The starting design is a 70-residue minibinder that rests its second and third helices against a largely helical face of its target, a bacterial response regulator.

Target sequence: MKPVILVIDDQKDERKLVRLLLRQYDCELVEASGAREGLEAARKRSPRLILIDHNMPGMSGYDAVFEMRQDALLRNTPVIMLTSRKFDPGFKEYMGMQGVSFLAKPVQAGTLVSTLTGLIGPLAKARPAGAPPAVPAAG

Starting design: MAKARKKYSKAERKAIAKEFKKKMKKIVKKVPKEKKEEARRAVYREIAKMGGVFPPSEAEEIVKDIFGDQ

Predicted starting complex, target first:
């Protein structure tokens, strides 16, 4: 069975970028537009890994991870936090104690895949599943 | 063994943070500039020892306040 990966980000374009970057791999991407929706999806889908944006309205990515670690179902799920901000090493160490890895935005395929591989093992390549919509051939 | 996790109200967290910051600011004032990074890590570890009182966003603000960060 292909692994489920959950992406939590309030911005559609950011989720689309992740979807496009992972399209060549045999995984199922589940999307959520905010922390509450993401927590519900994580409990329902049991993802192998969660990608979460740092800066979201309402509940930040950090605080969403805090909630996850209090939930027995999600306590050990690896998290990659996507962020455009620099963090002091102390805060990064603090979040690392909670199973969080950091990746800089904009997300790049190479760093995303290498980080995912380190956390959950290598992803199988998808078949050429990106075949474009076919123009109907005559009969 | 089900554990009842105490959830702290905003007012309770504010009171705990106020006392913690007061204590830490006295200590941090005496830390040499070249050791401030190590001190920052130590303050985060002290917050972690509290066992989940503060969401990380609040923990970060507490540390920024203690060290006078912007």
């Amino acid at each position: 069975m292909k692994p489920v990966i959950l992406v939590i980000d309030d911005q559609k374009d950011e989720r689309k970028l992740v979807r496009l970057l992972l399209r060549q791999y045999d995984c199922e991407l589940v999307e959520a537009s905010g922390a509450r929706e993401g927590l519900e999806a994580a409990r329902k889908r049991s993802p192998r890994l969660i990608l979460i944006d740092h800066n979201m309205p309402g509940m930040s990515g950090y605080d969403a991870v805090f909630e996850m670690r209090q939930d027995a179902l999600l306590r050990n799920t690896p998290v990659i936090m996507l962020t455009s901000r620099k963090f002091d090493p102390g805060f990064k160490e603090y979040m690392g104690m909670q199973g969080v890895s950091f990746l800089a935005k904009p997300v790049q395929a190479g760093t995303l895949v290498s980080t995912l591989t380190g956390l959950i093992g290598p992803l199988a390549k998808a078949r050429p599943a990106g075949a474009p919509p076919a123009v109907p051939a005559a009969g | 063994m089900a554990k009842a996790r105490k959830k702290y109200s905003k007012a309770e967290r504010k009171a705990i943070a106020k006392e913690f910051k007061k204590k830490m600011k006295k200590i941090v004032k005496k830390v040499p500039k070249e050791k401030k990074e190590e001190a920052r890590r130590a303050v985060y570890r002290e917050i972690a020892k509290m066992g989940g009182v503060f969401p990380p966003s609040e923990a970060e603000e507490i540390v920024k306040d203690i060290f006078g960060d912007q």

Every structure and outcome here is a computational prediction, and none comes from an assay.

From the binder's helix 2, Tyr44 lies across target Gly90, Phe91 and Tyr94, while Ala48 meets Tyr94, Arg41 meets Pro89 and Arg45 forms a salt bridge with Glu93. From helix 3, Pro56 nestles among target Tyr62, Phe66, Phe91 and Met95. Binder Ser57 hydrogen-bonds to target Asp63, and binder Ala59 and Glu60 touch target Tyr94 and Phe91, respectively. This design is the current lead until a mutant improves on it.

## Mutant 1: E37F, R45I, S57Q

These edits replace binder Glu37, which has no steady contact, Arg45, which pairs with target Glu93, and Ser57, which hydrogen-bonds to target Asp63. For predicted binding, the combination is inconsequential, and the starting design stays.

Phe37, Ile45 and Gln57 touch target Pro89, Met97 and Tyr62, respectively. The new packing may offset the lost polar bonds, though the separate effects are unknown.

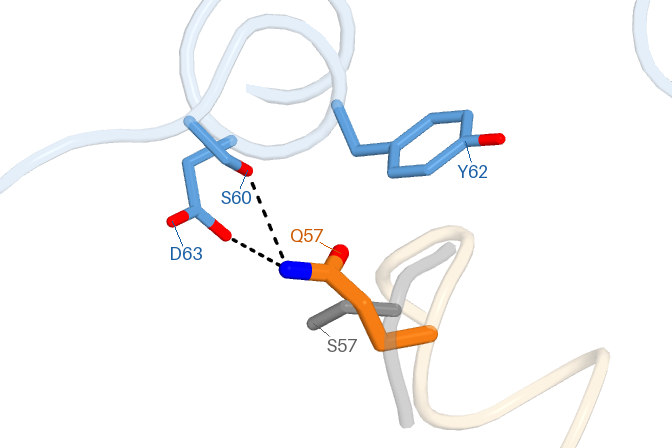
S57Q beside target Ser60, Tyr62 and Asp63, with the old side chain in gray, the new one in orange and target residues in blue. The close-ups each come from a single predicted structure, whose polar contacts are dashed; the text goes by what most predictions agree on, which may be fewer bonds.

## Mutant 2: Y44L

Leucine replaces binder Tyr44, whose ring covers target Gly90, Phe91 and Tyr94. Summed up briefly, the prediction is far worse, and the edit is dropped.

The mutant cannot be placed reliably on the target. Leucine is hydrophobic, but its branched shape probably cannot stand in for a broad, flat ring.

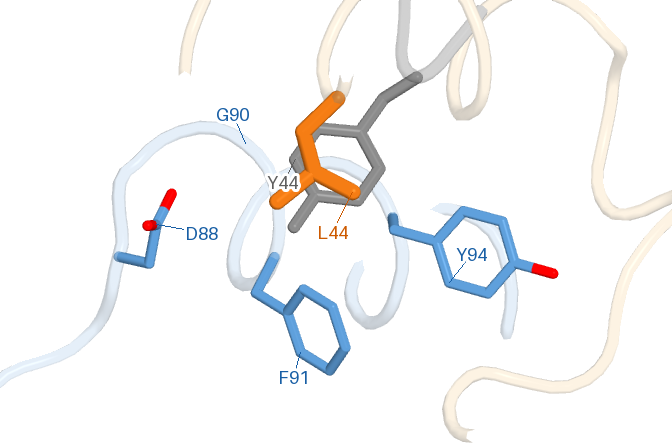
Y44L with target Asp88, Gly90, Phe91 and Tyr94.

## Mutant 3: E60W

Binder Glu60, in helix 3 against target Phe91, becomes tryptophan. The likely effect is that binding gets stronger, and E60W enters the current lead.

Trp60 keeps the contact with target Phe91 and also reaches Arg85. A largely nonpolar side chain presumably suits the phenyl ring better than a carboxylate, which is costly to shield from water.

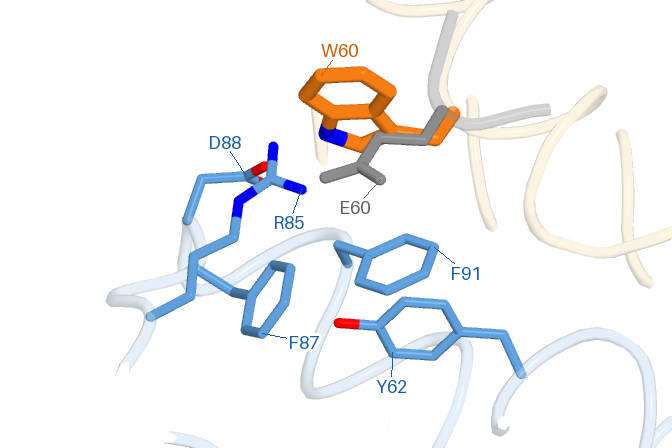
E60W with target Tyr62, Arg85, Phe87, Asp88 and Phe91.

## Mutant 4: A4T, R41N, P56I

Binder Ala4 is a loop residue with no steady partner. Arg41 now touches target Gly90 and pairs with Glu93, while Pro56 sits among target Tyr62, Asp63, Phe66, Phe91 and Met95. For modelled binding, changing all three is very harmful, and the current lead stands.

No dependable bound arrangement emerges. Losing the snug proline or the salt bridge could each contribute, but neither can be singled out.

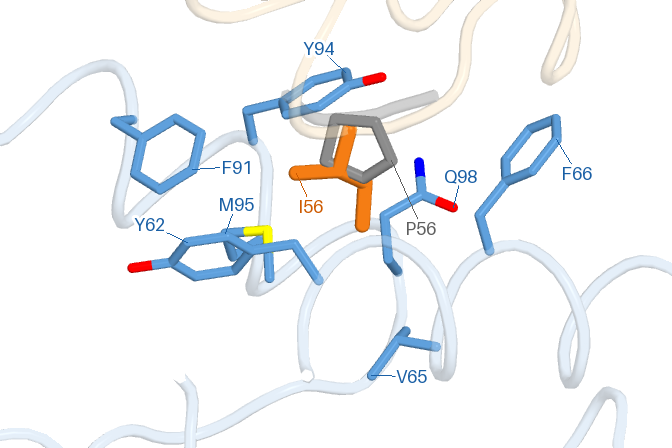
P56I among target Tyr62, Phe66, Phe91, Tyr94 and Met95.

## Mutant 5: G52Q

Glutamine replaces binder Gly52, which only grazes target Phe66 from the loop between helices 2 and 3. In a word, the prediction is better, and G52Q joins E60W in the current lead.

Gln52 rests against target Phe66 and hydrogen-bonds to Gln70 and Gln98. Its methylene groups offer packing and its amide can both donate and accept hydrogen bonds, a plausible match for the polar rim of an aromatic patch.

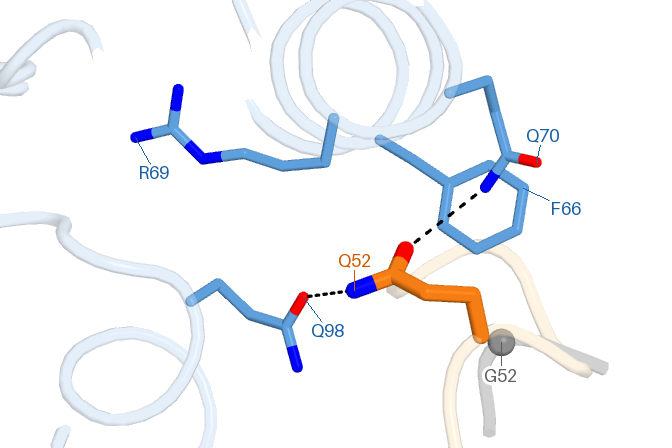
G52Q with target Phe66, Arg69, Gln70 and Gln98.

## Mutant 6: Y44V

Binder Tyr44, still lying over target Gly90, Phe91 and Tyr94, becomes valine. Binding is expected to get much weaker, so tyrosine stays.

The binder's position on the target becomes uncertain. Valine is probably too short to cover this surface, and its branching near the backbone is also unfavorable in a helix.

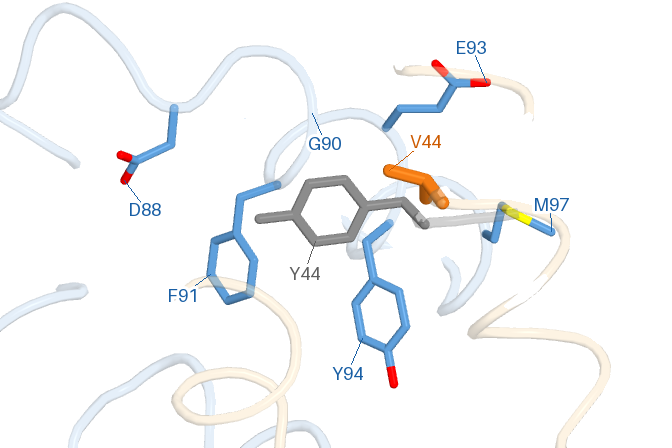
Y44V with target Asp88, Gly90, Phe91, Glu93, Tyr94 and Met97.

## Mutant 7: Y44L, Q52G, W60P

These edits remove binder Tyr44 from target Gly90, Phe91 and Tyr94, Gln52 from target Phe66, Gln70 and Gln98, and Trp60 from target Phe91. For computed binding, the set is severely harmful, and none is kept.

There is no trustworthy complex to inspect. Y44L was very damaging alone and may be explanation enough, although Q52G also undoes a gain and proline may disturb helix 3.

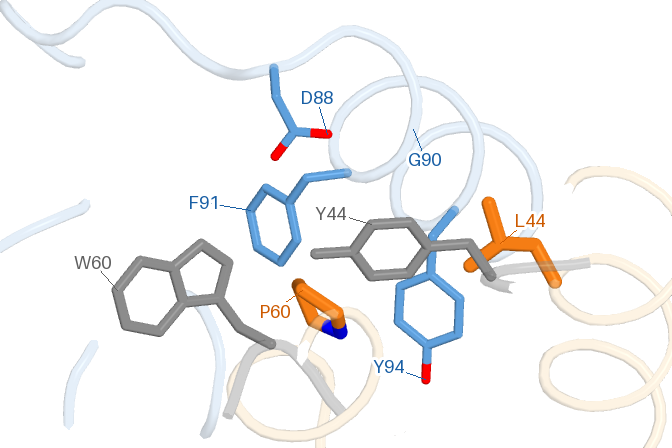
Y44L and W60P with target Asp88, Gly90, Phe91 and Tyr94.

## Mutant 8: R41Q

Glutamine replaces binder Arg41, which forms a salt bridge from helix 2 to target Glu93. The one-word forecast is worse, and arginine is retained.

Gln41 touches target Pro89 and Gly90, but the salt bridge is gone. Those contacts apparently do not repay the loss of a positive charge beside the glutamate.

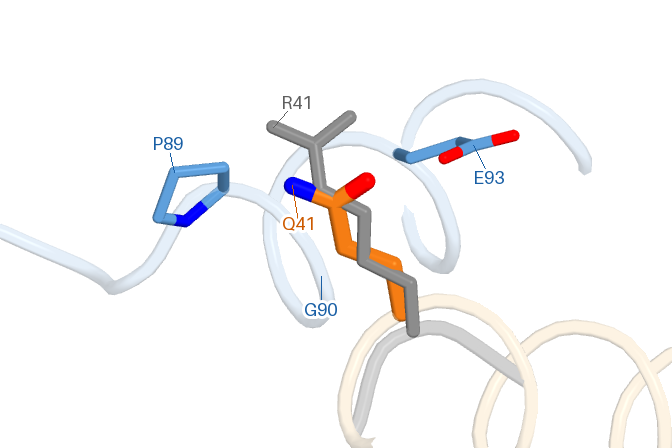
R41Q with target Pro89, Gly90 and Glu93.

## Mutant 9: R5Y

Binder Arg5, in the N-terminal loop, lies against the likewise positive target Arg75 and here becomes tyrosine. The likely effect is that binding gets neither stronger nor weaker, so the current lead is unchanged.

Tyr5 touches target Gln70 and Arg75, and binder Arg41 picks up target Pro89. Relieving the repulsion may matter little because water screens charges at the edge of an interface.

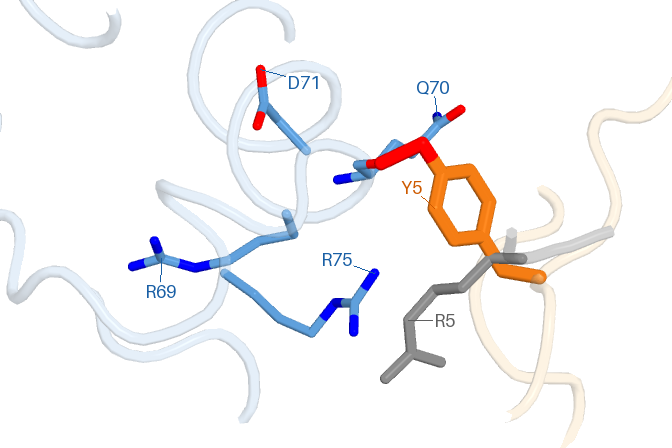
R5Y with target Arg69, Gln70, Asp71 and Arg75.

## Mutant 10: F54E

Glutamate replaces binder Phe54, a loop residue in only glancing contact with target Phe66 and Tyr94. For predicted binding, this edit is very harmful, and it is discarded.

The mutant finds no convincing placement, and such light contacts do not explain so large a loss. Phe54 may support the binder's own fold, or a charge may be poorly tolerated so near the target's aromatic rings.

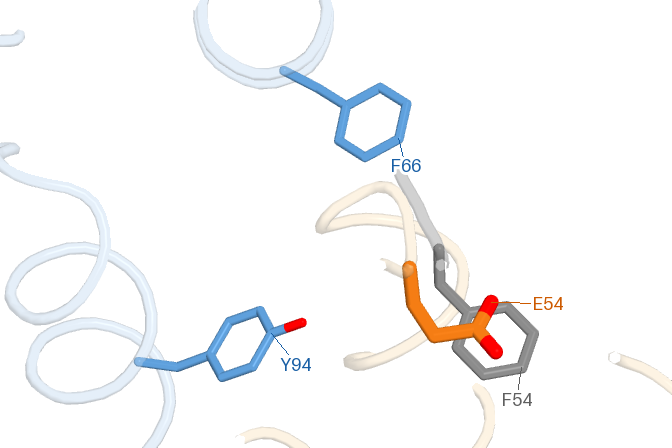
F54E with target Phe66 and Tyr94.

## Mutant 11: K3R, R5M, Y44F

Binder Lys3 has no steady partner, Arg5 lies by target Arg75, and Tyr44 covers target Gly90, Phe91 and Tyr94. In a word, the prediction for editing all three is neutral, and the current lead stays.

Arg3 remains unengaged, Met5 touches target Arg75, and Phe44 keeps the tyrosine's partners. Binder Arg40 gains a salt bridge to target Asp88, and binder Pro56 reaches target Tyr94. Set beside leucine and valine, this suggests that the ring at position 44 matters more than its hydroxyl, though the accompanying edits could mask a small cost.

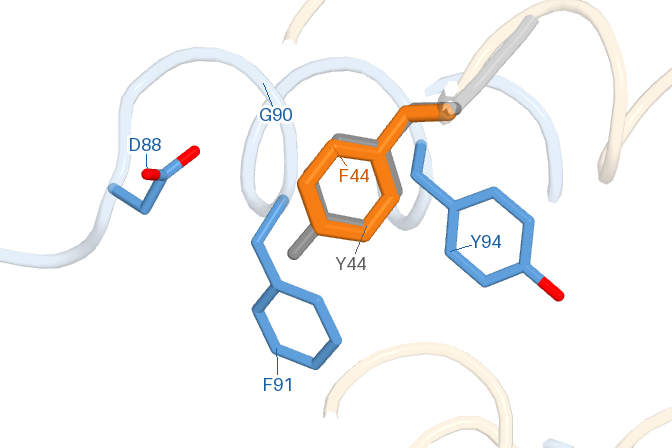
Y44F with target Asp88, Gly90, Phe91 and Tyr94.

## Mutant 12: W60P

Binder Trp60, which leans on target Phe91, becomes proline with no other change. The expected effect is much weaker binding, and the edit is rejected.

No reliable binding geometry is found. Proline lacks the backbone amide hydrogen needed within a helix, so it probably distorts helix 3 as well as removing a large contact surface. Binder Pro56 sits at the start of that helix, where proline is easily accommodated.

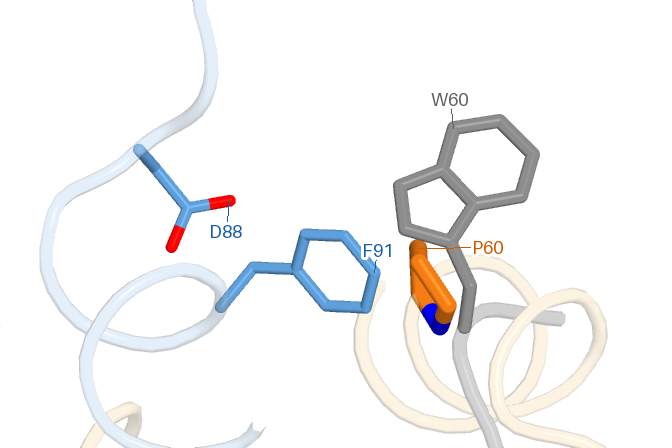
W60P with target Asp88 and Phe91.

## Mutant 13: I27L, P55Y, W60L

Binder Ile27, in helix 1, has no steady target contact, while loop residue Pro55 touches target Phe66 and Trp60 touches target Phe91. For modelled binding, the combination is beneficial, and all three edits pass into the current lead.

Tyr55 spreads over target Asp63, Phe66 and Glu67 and hydrogen-bonds to Glu67. Leu60 meets target Tyr62 and Phe91, so position 60 seems not to need a ring. Leu27 stays out of contact. The wider reach of Tyr55 is a plausible contributor, but this mutant does not isolate it.

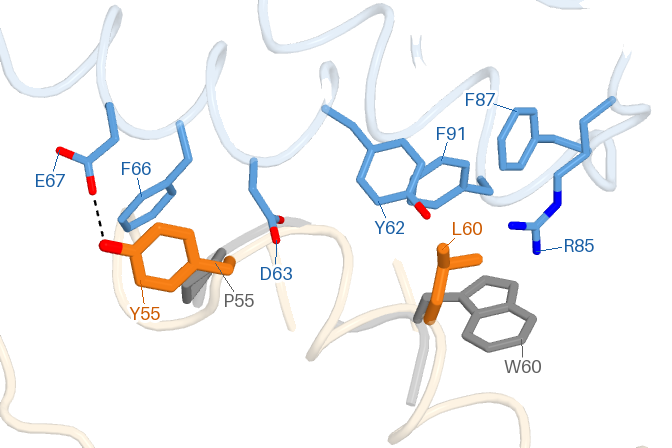
P55Y and W60L with target Tyr62, Asp63, Phe66, Glu67 and Phe91.

## Mutant 14: R5K, Q52G, Y55P

In the current lead, Arg5 touches target Gln70 near Arg75, Gln52 rests on target Phe66, and Tyr55 engages target Asp63, Phe66 and Glu67. The computed verdict on replacing them is, in a word, worse, and all three stay.

Lys5 makes no steady contact, Gly52 merely brushes target Phe66, and Pro55 touches Phe66 alone. The reduced footprint of the loop between helices 2 and 3 probably accounts for the decline.

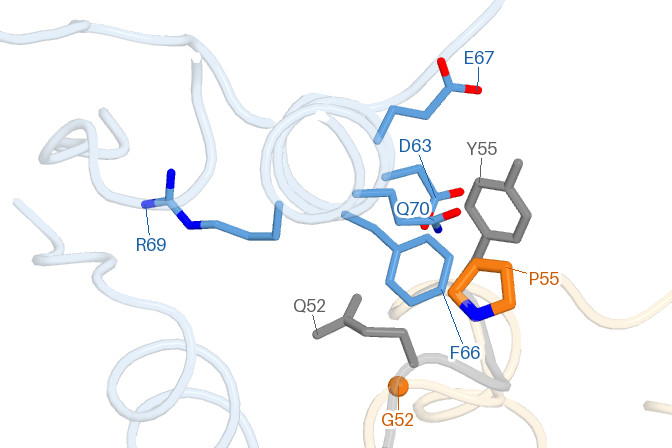
Y55P and Q52G with target Asp63, Phe66, Glu67, Arg69 and Gln70.

## Mutant 15: R5K, Y55D, S57F

This mutant changes binder Arg5, beside target Gln70 and Arg75, and Tyr55, on target Asp63, Phe66 and Glu67. It also replaces Ser57, which holds target Asp63 through backbone and side-chain hydrogen bonds. Binding is predicted to get much weaker, and the edits are dropped.

Lys5 skims target Gln70. Asp55 touches target Phe66 but brings a negative charge close to Asp63, while Phe57 meets target Tyr62 and gives up the hydrogen bonds. Binder Lys6 gains target Phe66, but binder Pro56 and Leu60 lose target Asp63 and Tyr62, respectively. Repulsion and lost bonding around that aspartate may compound each other.

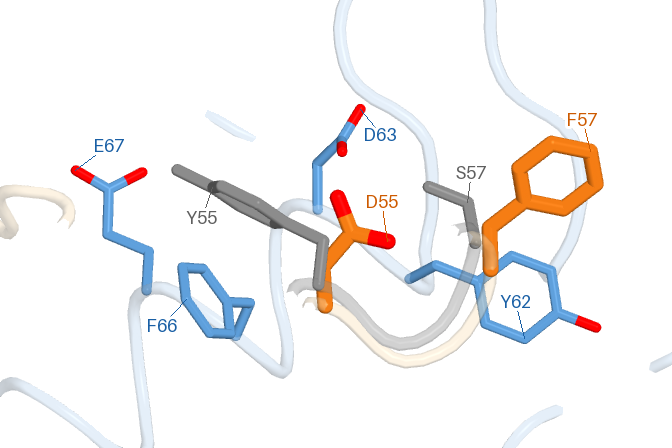
Y55D and S57F with target Tyr62, Asp63, Phe66 and Glu67.

## Mutant 16: P56Y

Tyrosine replaces binder Pro56, which is surrounded by target Tyr62, Asp63, Phe66, Phe91 and Met95. For predicted binding, the edit is harmful, and proline remains.

Tyr56 contacts target Tyr62, Val65, Phe66, Tyr94, Met95 and Gln98, with a hydrogen bond to Gln98 and a backbone one to Asp63. Binder Gln52 also bonds to target Gln98. However, position 56 loses target Phe91, binder Leu60 loses target Tyr62, and binder Glu37 approaches the like-charged target Asp88. The bulky ring may shift the whole binder, so a richer set of contacts need not mean a better fit.

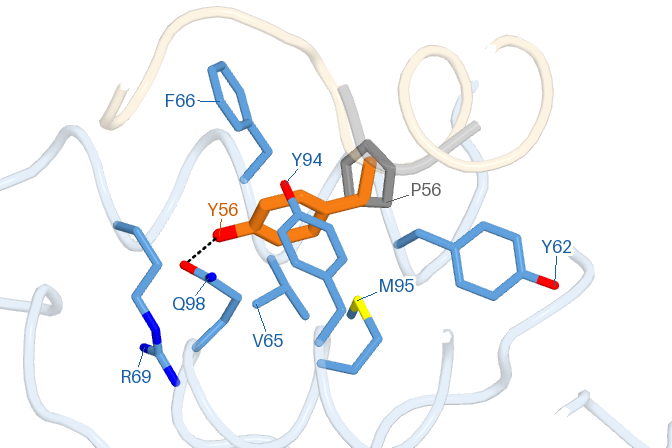
P56Y with target Tyr62, Val65, Phe66, Tyr94, Met95 and Gln98.

## Mutant 17: Y55F

This edit removes only the hydroxyl of binder Tyr55, which lies along target Asp63, Phe66 and Glu67 and hydrogen-bonds to Glu67. Put in a word, the prediction is worse, so tyrosine is kept.

Phe55 has the same neighbors but lacks the hydrogen bond. This close comparison suggests that the bond to target Glu67 contributes in its own right.

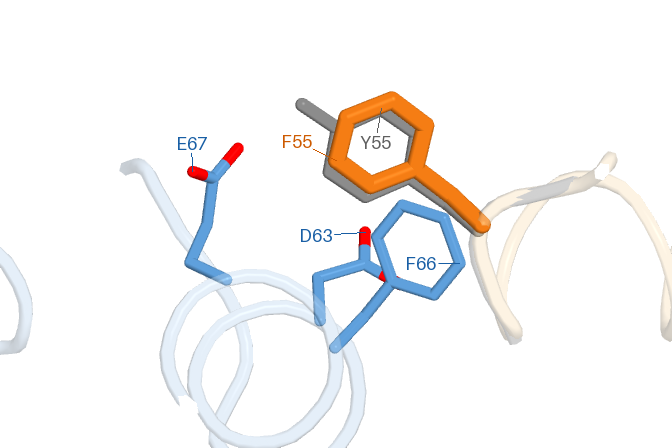
Y55F with target Asp63, Phe66 and Glu67.

## Mutant 18: A59I

Binder Ala59, touching target Tyr94 from helix 3, becomes isoleucine. The likely effect is that binding gets stronger, and A59I is carried into the current lead.

Ile59 still meets target Tyr94 and may fill the space beside it more completely. Its neighbors also adjust: binder Tyr44 now touches and hydrogen-bonds to target Asp88, binder Arg41 gains target Pro89, and binder Ile47 loses target Tyr94. Some of the benefit could come from this resettling.

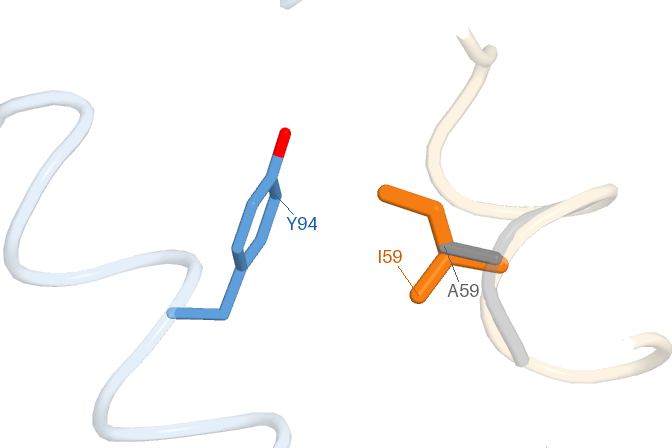
A59I with target Tyr94.

## What the target asks of a binder

Mutant 18 is the best design overall and is predicted to bind far better than the start, from which it differs by I27L, G52Q, P55Y, A59I and E60L.

Final design: MAKARKKYSKAERKAIAKEFKKKMKKLVKKVPKEKKEEARRAVYREIAKMGQVFYPSEILEIVKDIFGDQ

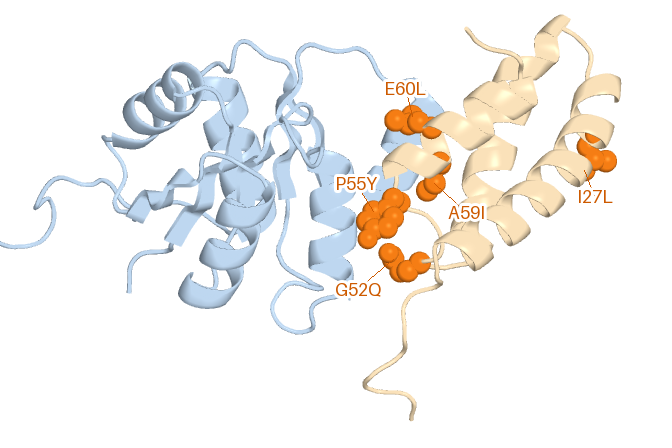
The whole final complex, with the target in pale blue, the binder in pale orange and the side chains that differ from the start as orange spheres.

The predictions favor a closely fitted nonpolar center over target Tyr62, Phe66, Phe91, Tyr94 and Met95. On the binder, that means an aromatic ring at 44, a compact proline at 56, isoleucine over alanine at 59, and a hydrophobic residue such as leucine or tryptophan at 60. Phe54 is worth keeping despite its light contact.

Around that center, they favor matched polar partners: binder Gln52 for target Gln70 and Gln98, binder Tyr55 with its hydroxyl for target Glu67, and binder Arg41 for target Glu93. In the final model, binder Lys7, Arg45 and Ser57 also pair with target Glu67, Glu93 and Asp63, respectively, although no mutant tests them alone.

The predictions disfavor leucine or valine at binder position 44, a bulky ring at 56, proline at 60, loss of the positive charge at 41, and an acidic side chain at 54 or, less certainly, at 55.